# Designing a minibinder against a MaoC-like domain

This site posed a problem of mixed chemistry. Greasy helical surface lay next to several arginines, an exposed strand edge and polar loops, so a binder had to bury hydrophobic side chains while finding partners for charges and backbone groups. The target was a MaoC-like domain-containing protein from Candidatus Tectomicrobia, possibly a single domain of it. All structures and binding effects here were computed rather than measured.

Target sequence: MSEQVEYFEDIEVGDELEELEICPTTEDVKRFVVVARMDNLRFTDDAYAKGEGLSGAIIPGNMSLGFLSRMVAEFFPLGTVVNLTANFRATVPHNTPLICGGVVTEKQEQDGDNVVFCDLQLTNEDGDRYVQGTAQVALPKRD

Starting binder, 66 residues: MDFEFFDYPGETMTVEDFVAYMRKFPGFTREEMEELAEEQGFNVEGKSEPEVFLDFIEAALNAIQQ

Predicted starting complex, target first:
């Protein structure tokens, strides 16, 4: 159920990326920390996280970055992400429906590259922003 | 710099910043990231380190699927 844009000519400034909806559970995070070696109990243990002043266990930042990267890659199947940034505005809780969203802010041709610029965000269903970011995506032209 | 870039308020981080951090904590080498990405079917040959990192993260997300 995702829209996709393949070519530089087919995207315009102001276009919105297809949203990616996810709800990472505590079990999902526990599995992720094993694979990614995120050896910090703030990601898996509520009591430990609360002892650090957090509201409970939080999603690792690189996991959140991964959701944003996935949204971009799925929307631009022929694209190459040449730059991706993230600014972590608030900690992301477990078991909360999340929305990855983005909007095209600029198109440029740079020394033979055709690059699309996007602002990105990770929010809850109420629009509270956890992560803000940017992407630069090189896209092919038709022919 | 510890795991602080996974907390807020943080500075804006590039993928290169994430890679640099992961080399120190938890200590992933580029080769280890490539291996995990390849286990999940990514072709990492000829890719830059930021590209390998993004493949590694996607691979980690894939690995937690049921």
């Amino acid at each position: 159920m995702s829209e996709q844009v393949e070519y530089f000519e087919d995207i315009e400034v102001g276009d919105e990326l297809e949203e990616l909806e996810i709800c990472p559970t505590t079990e999902d995070v526990k599995r992720f920390v094993v694979v990614a070696r995120m050896d910090n109990l703030r990601f898996t243990d509520d009591a430990y996280a609360k002892g650090e002043g957090l509201s409970g266990a939080i999603i690792p930042g690189n996991m959140s970055l991964g959701f944003l990267s996935r949204m971009v890659a799925e929307f631009f199947p022929l694209g190459t992400v040449v730059n991706l940034t993230a600014n972590f505005r608030a900690t992301v809780p477990h078991n909360t429906p999340l929305i990855c969203g983005g909007v095209v802010t600029e198109k440029q041709e740079q020394d033979g590259d055709n690059v699309v610029f996007c602002d990105l965000q990770l929010t809850n269903e109420d629009g509270d922003r956890y992560v803000q970011g940017t992407a630069q995506v090189a896209l092919p032209k038709r022919d | 710099m510890d795991f602080e870039f996974f907390d807020y308020p943080g500075e804006t981080m590039t993928v290169e910043d994430f890679v640099a951090y992961m080399r120190k904590f938890p200590g992933f080498t580029r080769e280890e990231m490539e291996e995990l990405a390849e286990e999940q079917g990514f072709n990492v040959e000829g890719k830059s380190e930021p590209e390998v990192f993004l493949d590694f993260i996607e691979a980690a997300l894939n690995a937690i699927q049921q």

In the starting model, the binder's short strand ran along target residues Leu84 to Asn87. Its helix 3 lay across the target's helices, with binder Leu61 against target Phe32, Met63, Gly66, Phe67 and Arg70. Each mutant was made from, and compared with, the best design at that point, called the working design.

## The target's helical face

P26H with A60L was predicted to strengthen binding. Binder Pro26, in helix 1, had only rested against target Arg37, whereas histidine hydrogen-bonded to that residue's backbone and also touched Met38. In helix 3, Leu60 kept alanine's contacts with target Phe32 and Val35 and extended to Ala36. A new polar bond and fuller hydrophobic packing were both plausible causes, and this mutant became the working design.

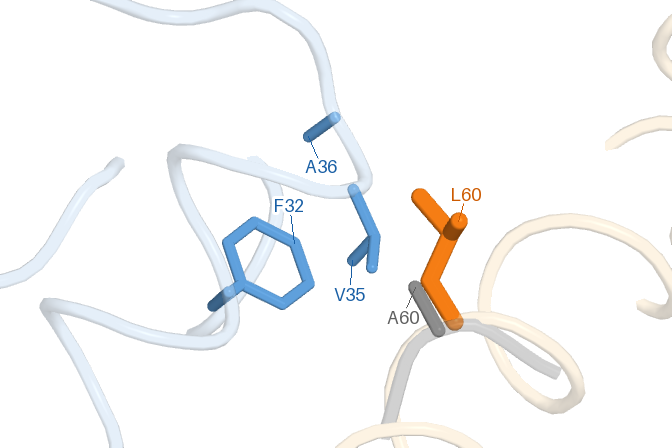
A60L beside target Phe32, Val35 and Ala36, with the old side chain in gray, the new one in orange and target residues in blue. These views use one predicted model apiece and draw its polar contacts as dashes; the discussion ignores those that don't recur across predictions.

Computed binding went down with F5V, F18L and L61Y. Valine in the binder's N-terminal loop gave up the contacts of Phe5 with target Gly61, Asn62 and Phe88. In helix 1, Leu18 held target Leu65 but lost Asn62 and Phe88. Tyr61 reached target Ile22 while leaving Phe32, Gly66 and Arg70, which suggested that the ring did not sit where leucine had. The blame could not be divided, and the mutant was dropped.

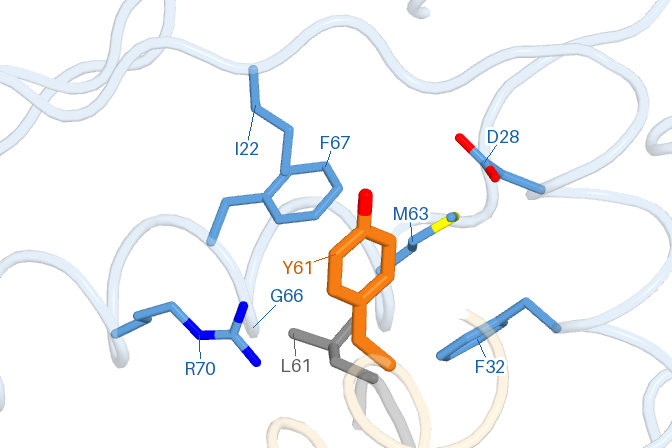
L61Y among target Ile22, Phe32, Met63, Gly66, Phe67 and Arg70.

I57L, in helix 3, was predicted to be neutral. Isoleucine had only grazed target Asn62 and Gly66, and leucine settled against both as well as Leu65. Meanwhile binder Phe5 slipped off target Gly61 and Asn62, so the contacts may simply have changed hands. Ile57 stayed.

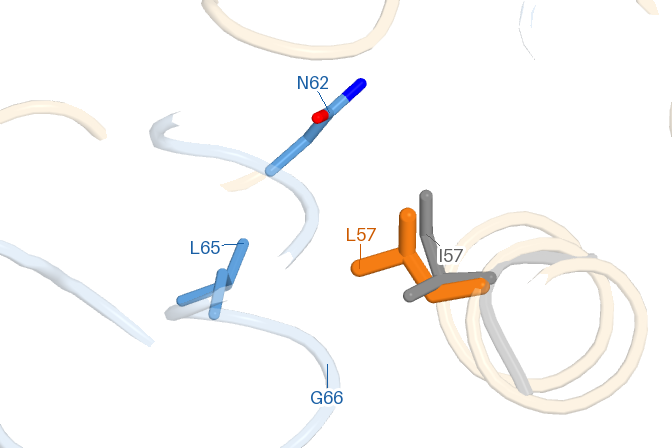
I57L with target Asn62, Leu65 and Gly66.

The helix 3 substitutions L54Y, E58Y and I64V were predicted to be severely damaging. Tyr54 spread along target Val81 to Leu84 and made backbone hydrogen bonds there, but binder Val15 lost its packing on Leu84. Tyr58 exchanged a salt bridge with target Arg70 for packing and a hydrogen bond to Glu74, and binder Asn62 also let go of Arg70. Val64 kept isoleucine's partners. The bulky rings probably disturbed more than they added, and none of the substitutions was kept.

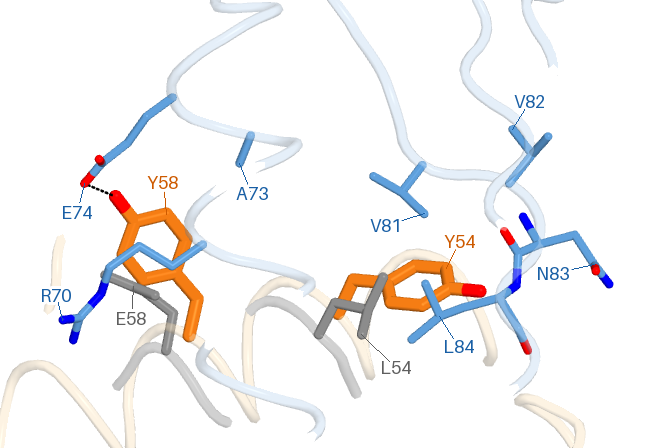
L54Y and E58Y with target Arg70, Ala73, Glu74 and Val81 to Leu84.

## The N-terminal loop and helix 3

E4A together with F5N was predicted to be tolerated. The binder's loop lost the Glu4 salt bridge to target Arg42 and nearly all the packing of Phe5. Binder Tyr8 took up contact with Arg42 instead, hinting that this loop had alternative ways to lie on the target. The working design was unchanged.

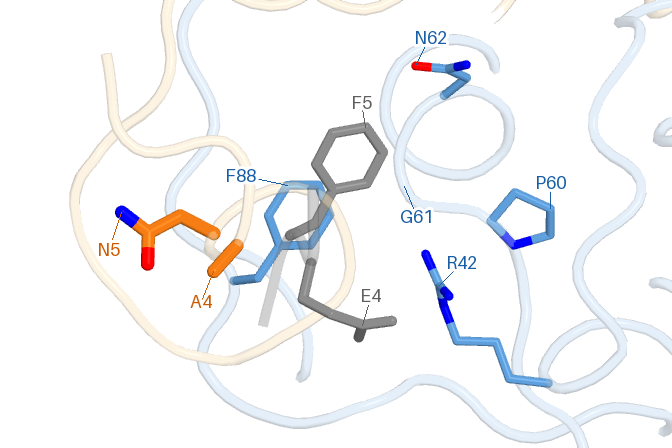
E4A and F5N near target Arg42, Gly61, Asn62 and Phe88.

Computed binding fell sharply with L60E and L61F. Both new side chains touched the same target residues as the leucines had, but Glu60 put a carboxylate against nonpolar Phe32, Val35 and Ala36, where shedding water would be costly. The rigid Phe61 ring may also have fitted poorly, since binder Asn62 lost target Arg70 and binder Ile64 lost target Asp28. Both leucines were retained.

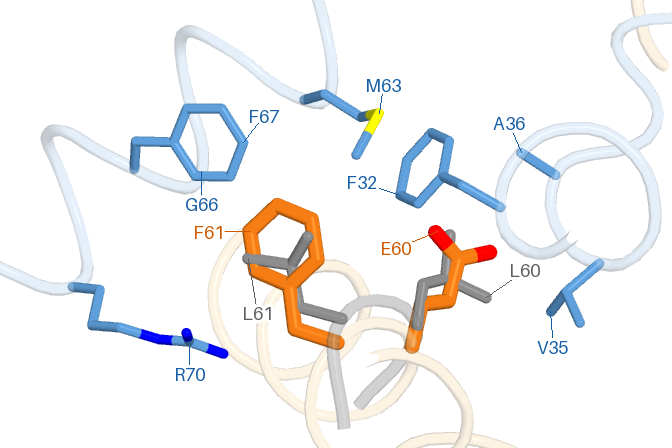
L60E and L61F against target Phe32, Val35, Ala36, Met63, Phe67 and Arg70.

The F5W and L54E mutant was predicted to weaken binding. Binder Trp5 merely brushed target Phe88. Glu54 gained a hydrogen bond to target Ser69 and still touched Val81, but it left Leu84, and binder Leu61 lost target Met63. Since a similar loss of contact at position 5 had been tolerated, the charge at hydrophobic position 54 was the likelier culprit. The pair was discarded.

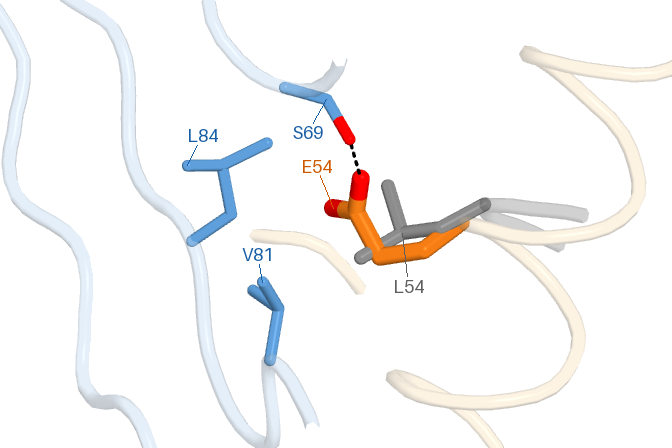
L54E with target Ser69, Val81 and Leu84.

E4W, F5Y and E51D left computed binding about where it was. Trp4 found no lasting partner in place of target Arg42, and Tyr5 only skimmed target Asn40 and Arg42. In helix 3, the shorter Asp51 lost glutamate's contact with target Thr80. These contacts appeared dispensable, but their replacements offered no reason to adopt the mutant.

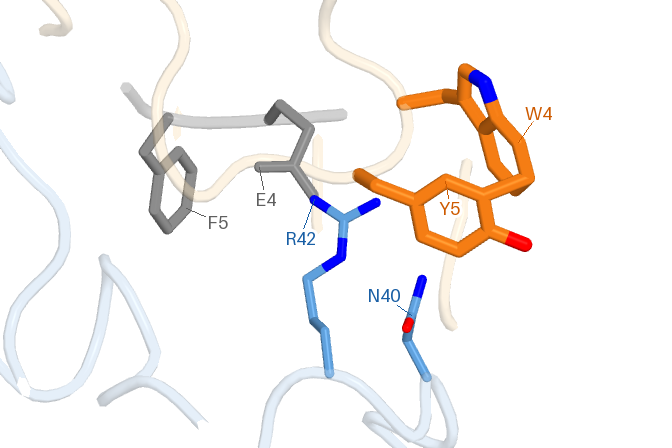
E4W and F5Y near target Asn40 and Arg42, with the old binder laid onto the new pose.

On its own, P50T was predicted to be beneficial. Proline, early in helix 3, had made no steady contact, and threonine came only into light touch with target Val81 and Val82. Farther away, binder Asp2 formed a salt bridge with target Arg42 and binder Glu4 settled on target Phe43 and Ile58, while Phe5 lost contacts. The local contacts did not explain the gain, though removing proline may have eased the helix geometry. This mutant became the working design.

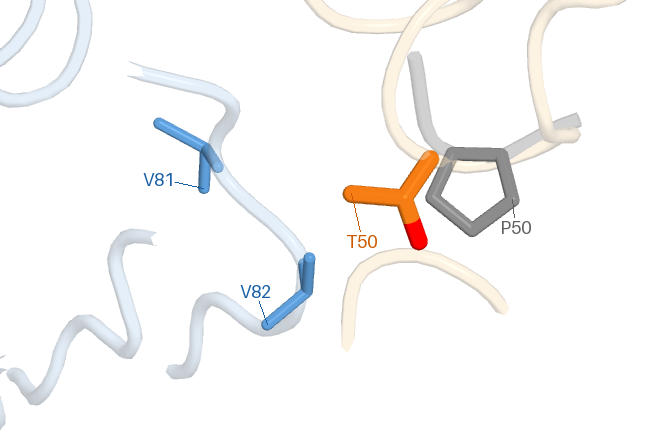
P50T beside target Val81 and Val82.

## The binder's loops and helix 2

The combination of E4A, D7G and L36F was predicted to be neutral. Ala4 abandoned glutamate's contacts with target Phe43, Ile58, Pro60 and Gly61, while binder Tyr8 moved onto target Arg42, Leu54 and Ile58. Gly7 made only glancing contacts, and position 36 in helix 2 had no steady partner with either side chain. The loop again seemed to compensate, and nothing was carried forward.

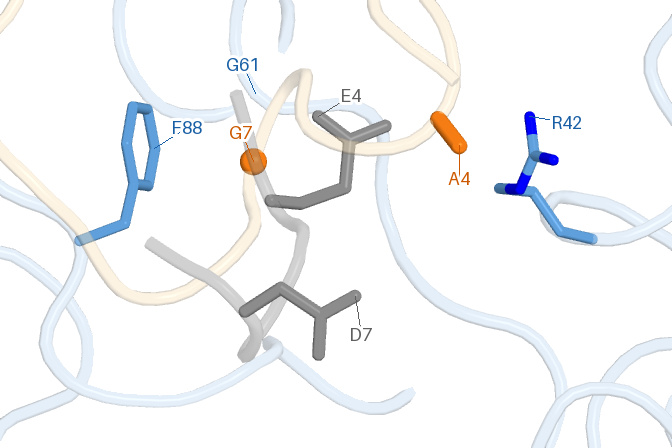
E4A and D7G near target Arg42, Gly61 and Phe88, with the old binder laid onto the new pose.

D7G alone made no clear difference to computed binding. Binder Asp7 had lacked a steady partner, and glycine just approached target Gly61, Ala90 and Thr91. Binder Pro9 picked up target Arg89 as Glu4 lost some packing, apparently an even exchange. Asp7 remained.

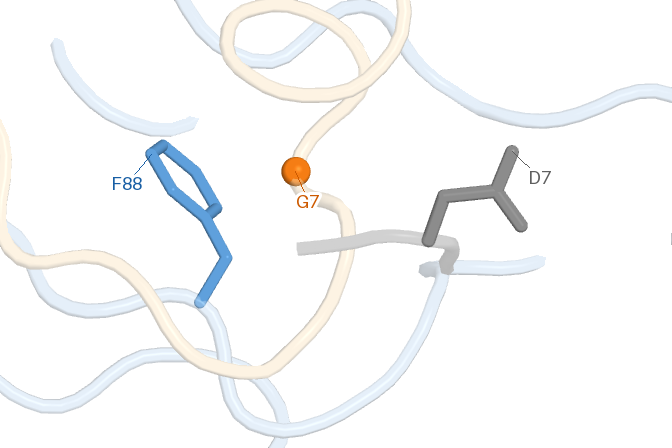
D7G near target Phe88, with the old binder laid onto the new pose.

E32D, E45D and I57L were predicted to be tolerated. Binder Asp32, in helix 2, preserved the salt bridge to target Arg37, so a shorter acid could still reach. Loop position 45 stayed clear of the target. Leu57 again lay against target Asn62, Leu65 and Gly66, this time as binder Phe18 lost Asn62, perhaps another trade of contacts. The mutant was set aside.

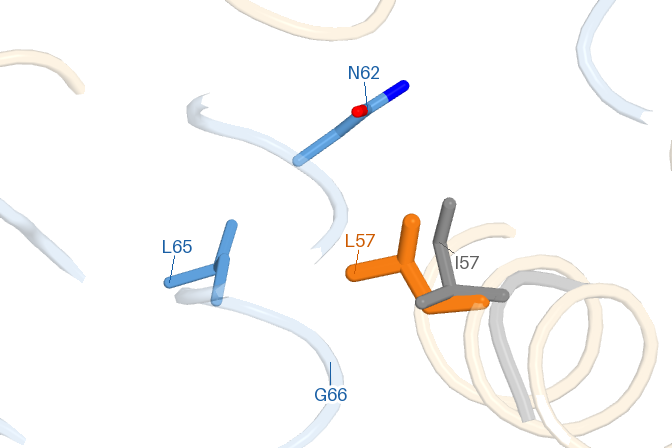
I57L against target Asn62, Leu65 and Gly66.

Computed binding held steady with E4D and E51S. Binder Asp4 kept the hydrogen bond to the backbone of target Gly61 and most of glutamate's packing, missing Ile58. Ser51 only grazed target Thr80 and Val81, further evidence that this position did not need a long acid. Neither substitution was taken up.

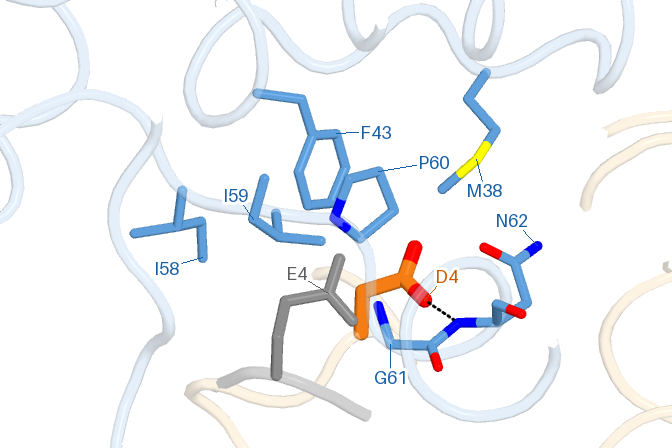
E4D with target Phe43, Ile58, Pro60 and Gly61.

## The strand edge and the target's loops

M13Q with E32Y was predicted to be deleterious. In the binder's strand, Gln13 maintained the backbone pairing with target Ala86 but lost methionine's packing on Phe88. Tyr32 replaced the salt bridge to target Arg37 with packing and a hydrogen bond to the Val35 backbone. The binder also shifted on the target, and its Phe18 came off target Leu65. Losing either the hydrophobic contact or the charge pair could have been responsible, and the mutant was rejected.

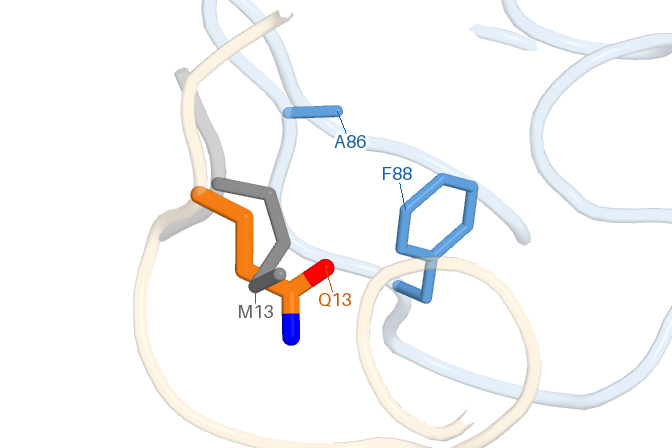
M13Q beside target Ala86 and Phe88.

Computed binding went up with E4N, E11T and H26R. Binder Arg26 kept histidine's contacts with target Arg37 and Met38, bonded to Arg37 through its own backbone too, and reached Asp39 to form a salt bridge. Nearby, binder Tyr21 and Met22 closed onto target Met38 and Ala36. Asn4 had no steady contact, and Thr11 lost a backbone hydrogen bond to target Asn87. Arginine's reach and charge offered the readiest explanation, although it was never tested alone. All three substitutions entered the working design.

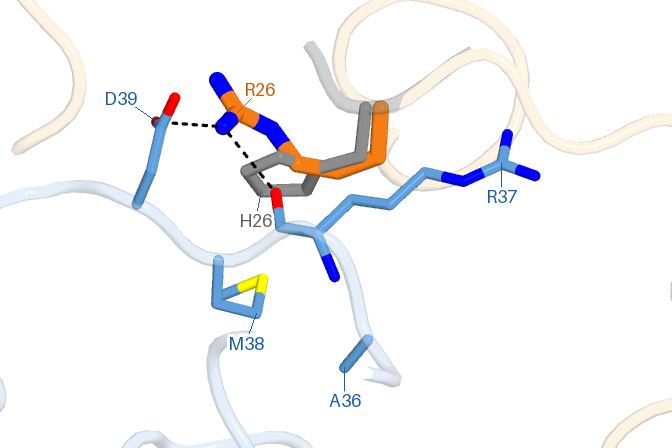
H26R with target Ala36, Arg37, Met38 and Asp39.

Y8L, in the N-terminal loop, was predicted to be neutral. Binder Tyr8 had only brushed target Phe88, and leucine made similarly faint contacts that extended to target Leu54, Ile58 and Thr91. Neither side chain seemed buried enough to matter, and tyrosine was kept.

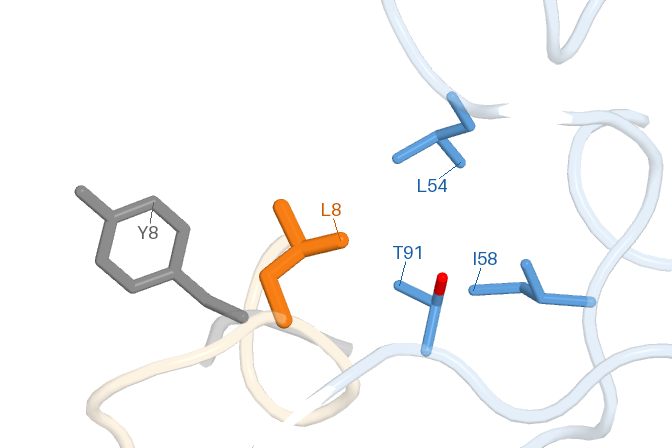
Y8L near target Leu54, Ile58 and Thr91.

In this background, D7G was again predicted to be tolerated. Binder Asp7 now had a salt bridge with target Arg42, which glycine removed. Binder Tyr8 then hydrogen-bonded to target Arg42 and Glu52, possibly making up the loss. The working design stood.

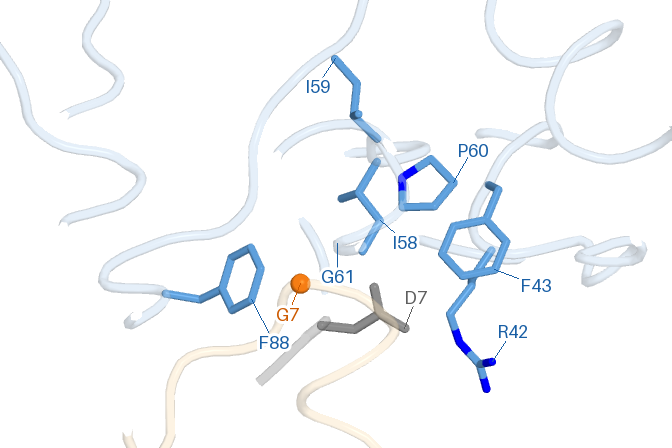
D7G near target Arg42, Phe43, Gly61 and Phe88.

## The resulting complex

The best design carried E4N, E11T, P26R, P50T and A60L relative to the start. Its interface was modelled with confidence, and it was predicted to bind far more strongly than the starting binder.

Final sequence: MDFNFFDYPGTTMTVEDFVAYMRKFRGFTREEMEELAEEQGFNVEGKSETEVFLDFIEALLNAIQQ

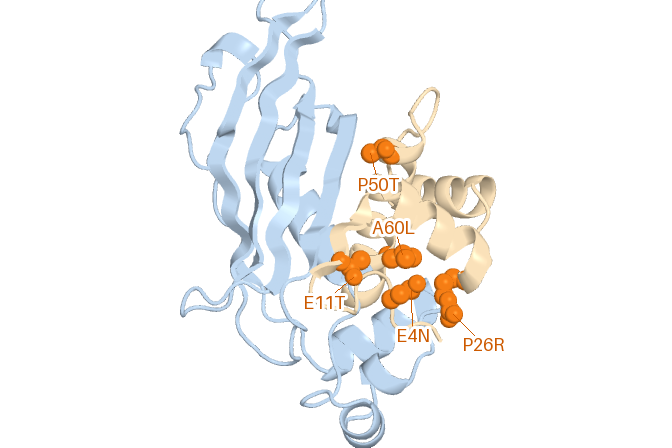
The whole final complex, with the target in pale blue, the binder in pale orange and side chains that differ from the start as orange spheres.

## What this target wants from a binder

The predictions favored aliphatic side chains on helix 3: Leu60 against target Phe32, Val35 and Ala36, Leu61 against target Phe32, Met63 and Phe67, and Leu54 against target Val81 and Leu84. The best model also paired the binder's backbone at Gly10, Met13 and Val15 with the target's strand, and set binder Phe18 against target Leu65 and Phe88.

Around that core, the models favored complementary charges: arginine at binder position 26 for target Asp39, an acid at 32 for target Arg37, and glutamate at 58 for target Arg70. Threonine was preferred over proline at binder position 50, while the N-terminal loop and position 51 accepted varied side chains.

The predictions argued against acids at binder positions 54 and 60, aromatic rings at 54, 58 and 61, and the loss of the side-chain contacts of Met13, Phe18 or Glu32. Each of these warnings came from mutants with several substitutions, so the individual causes remained inferences.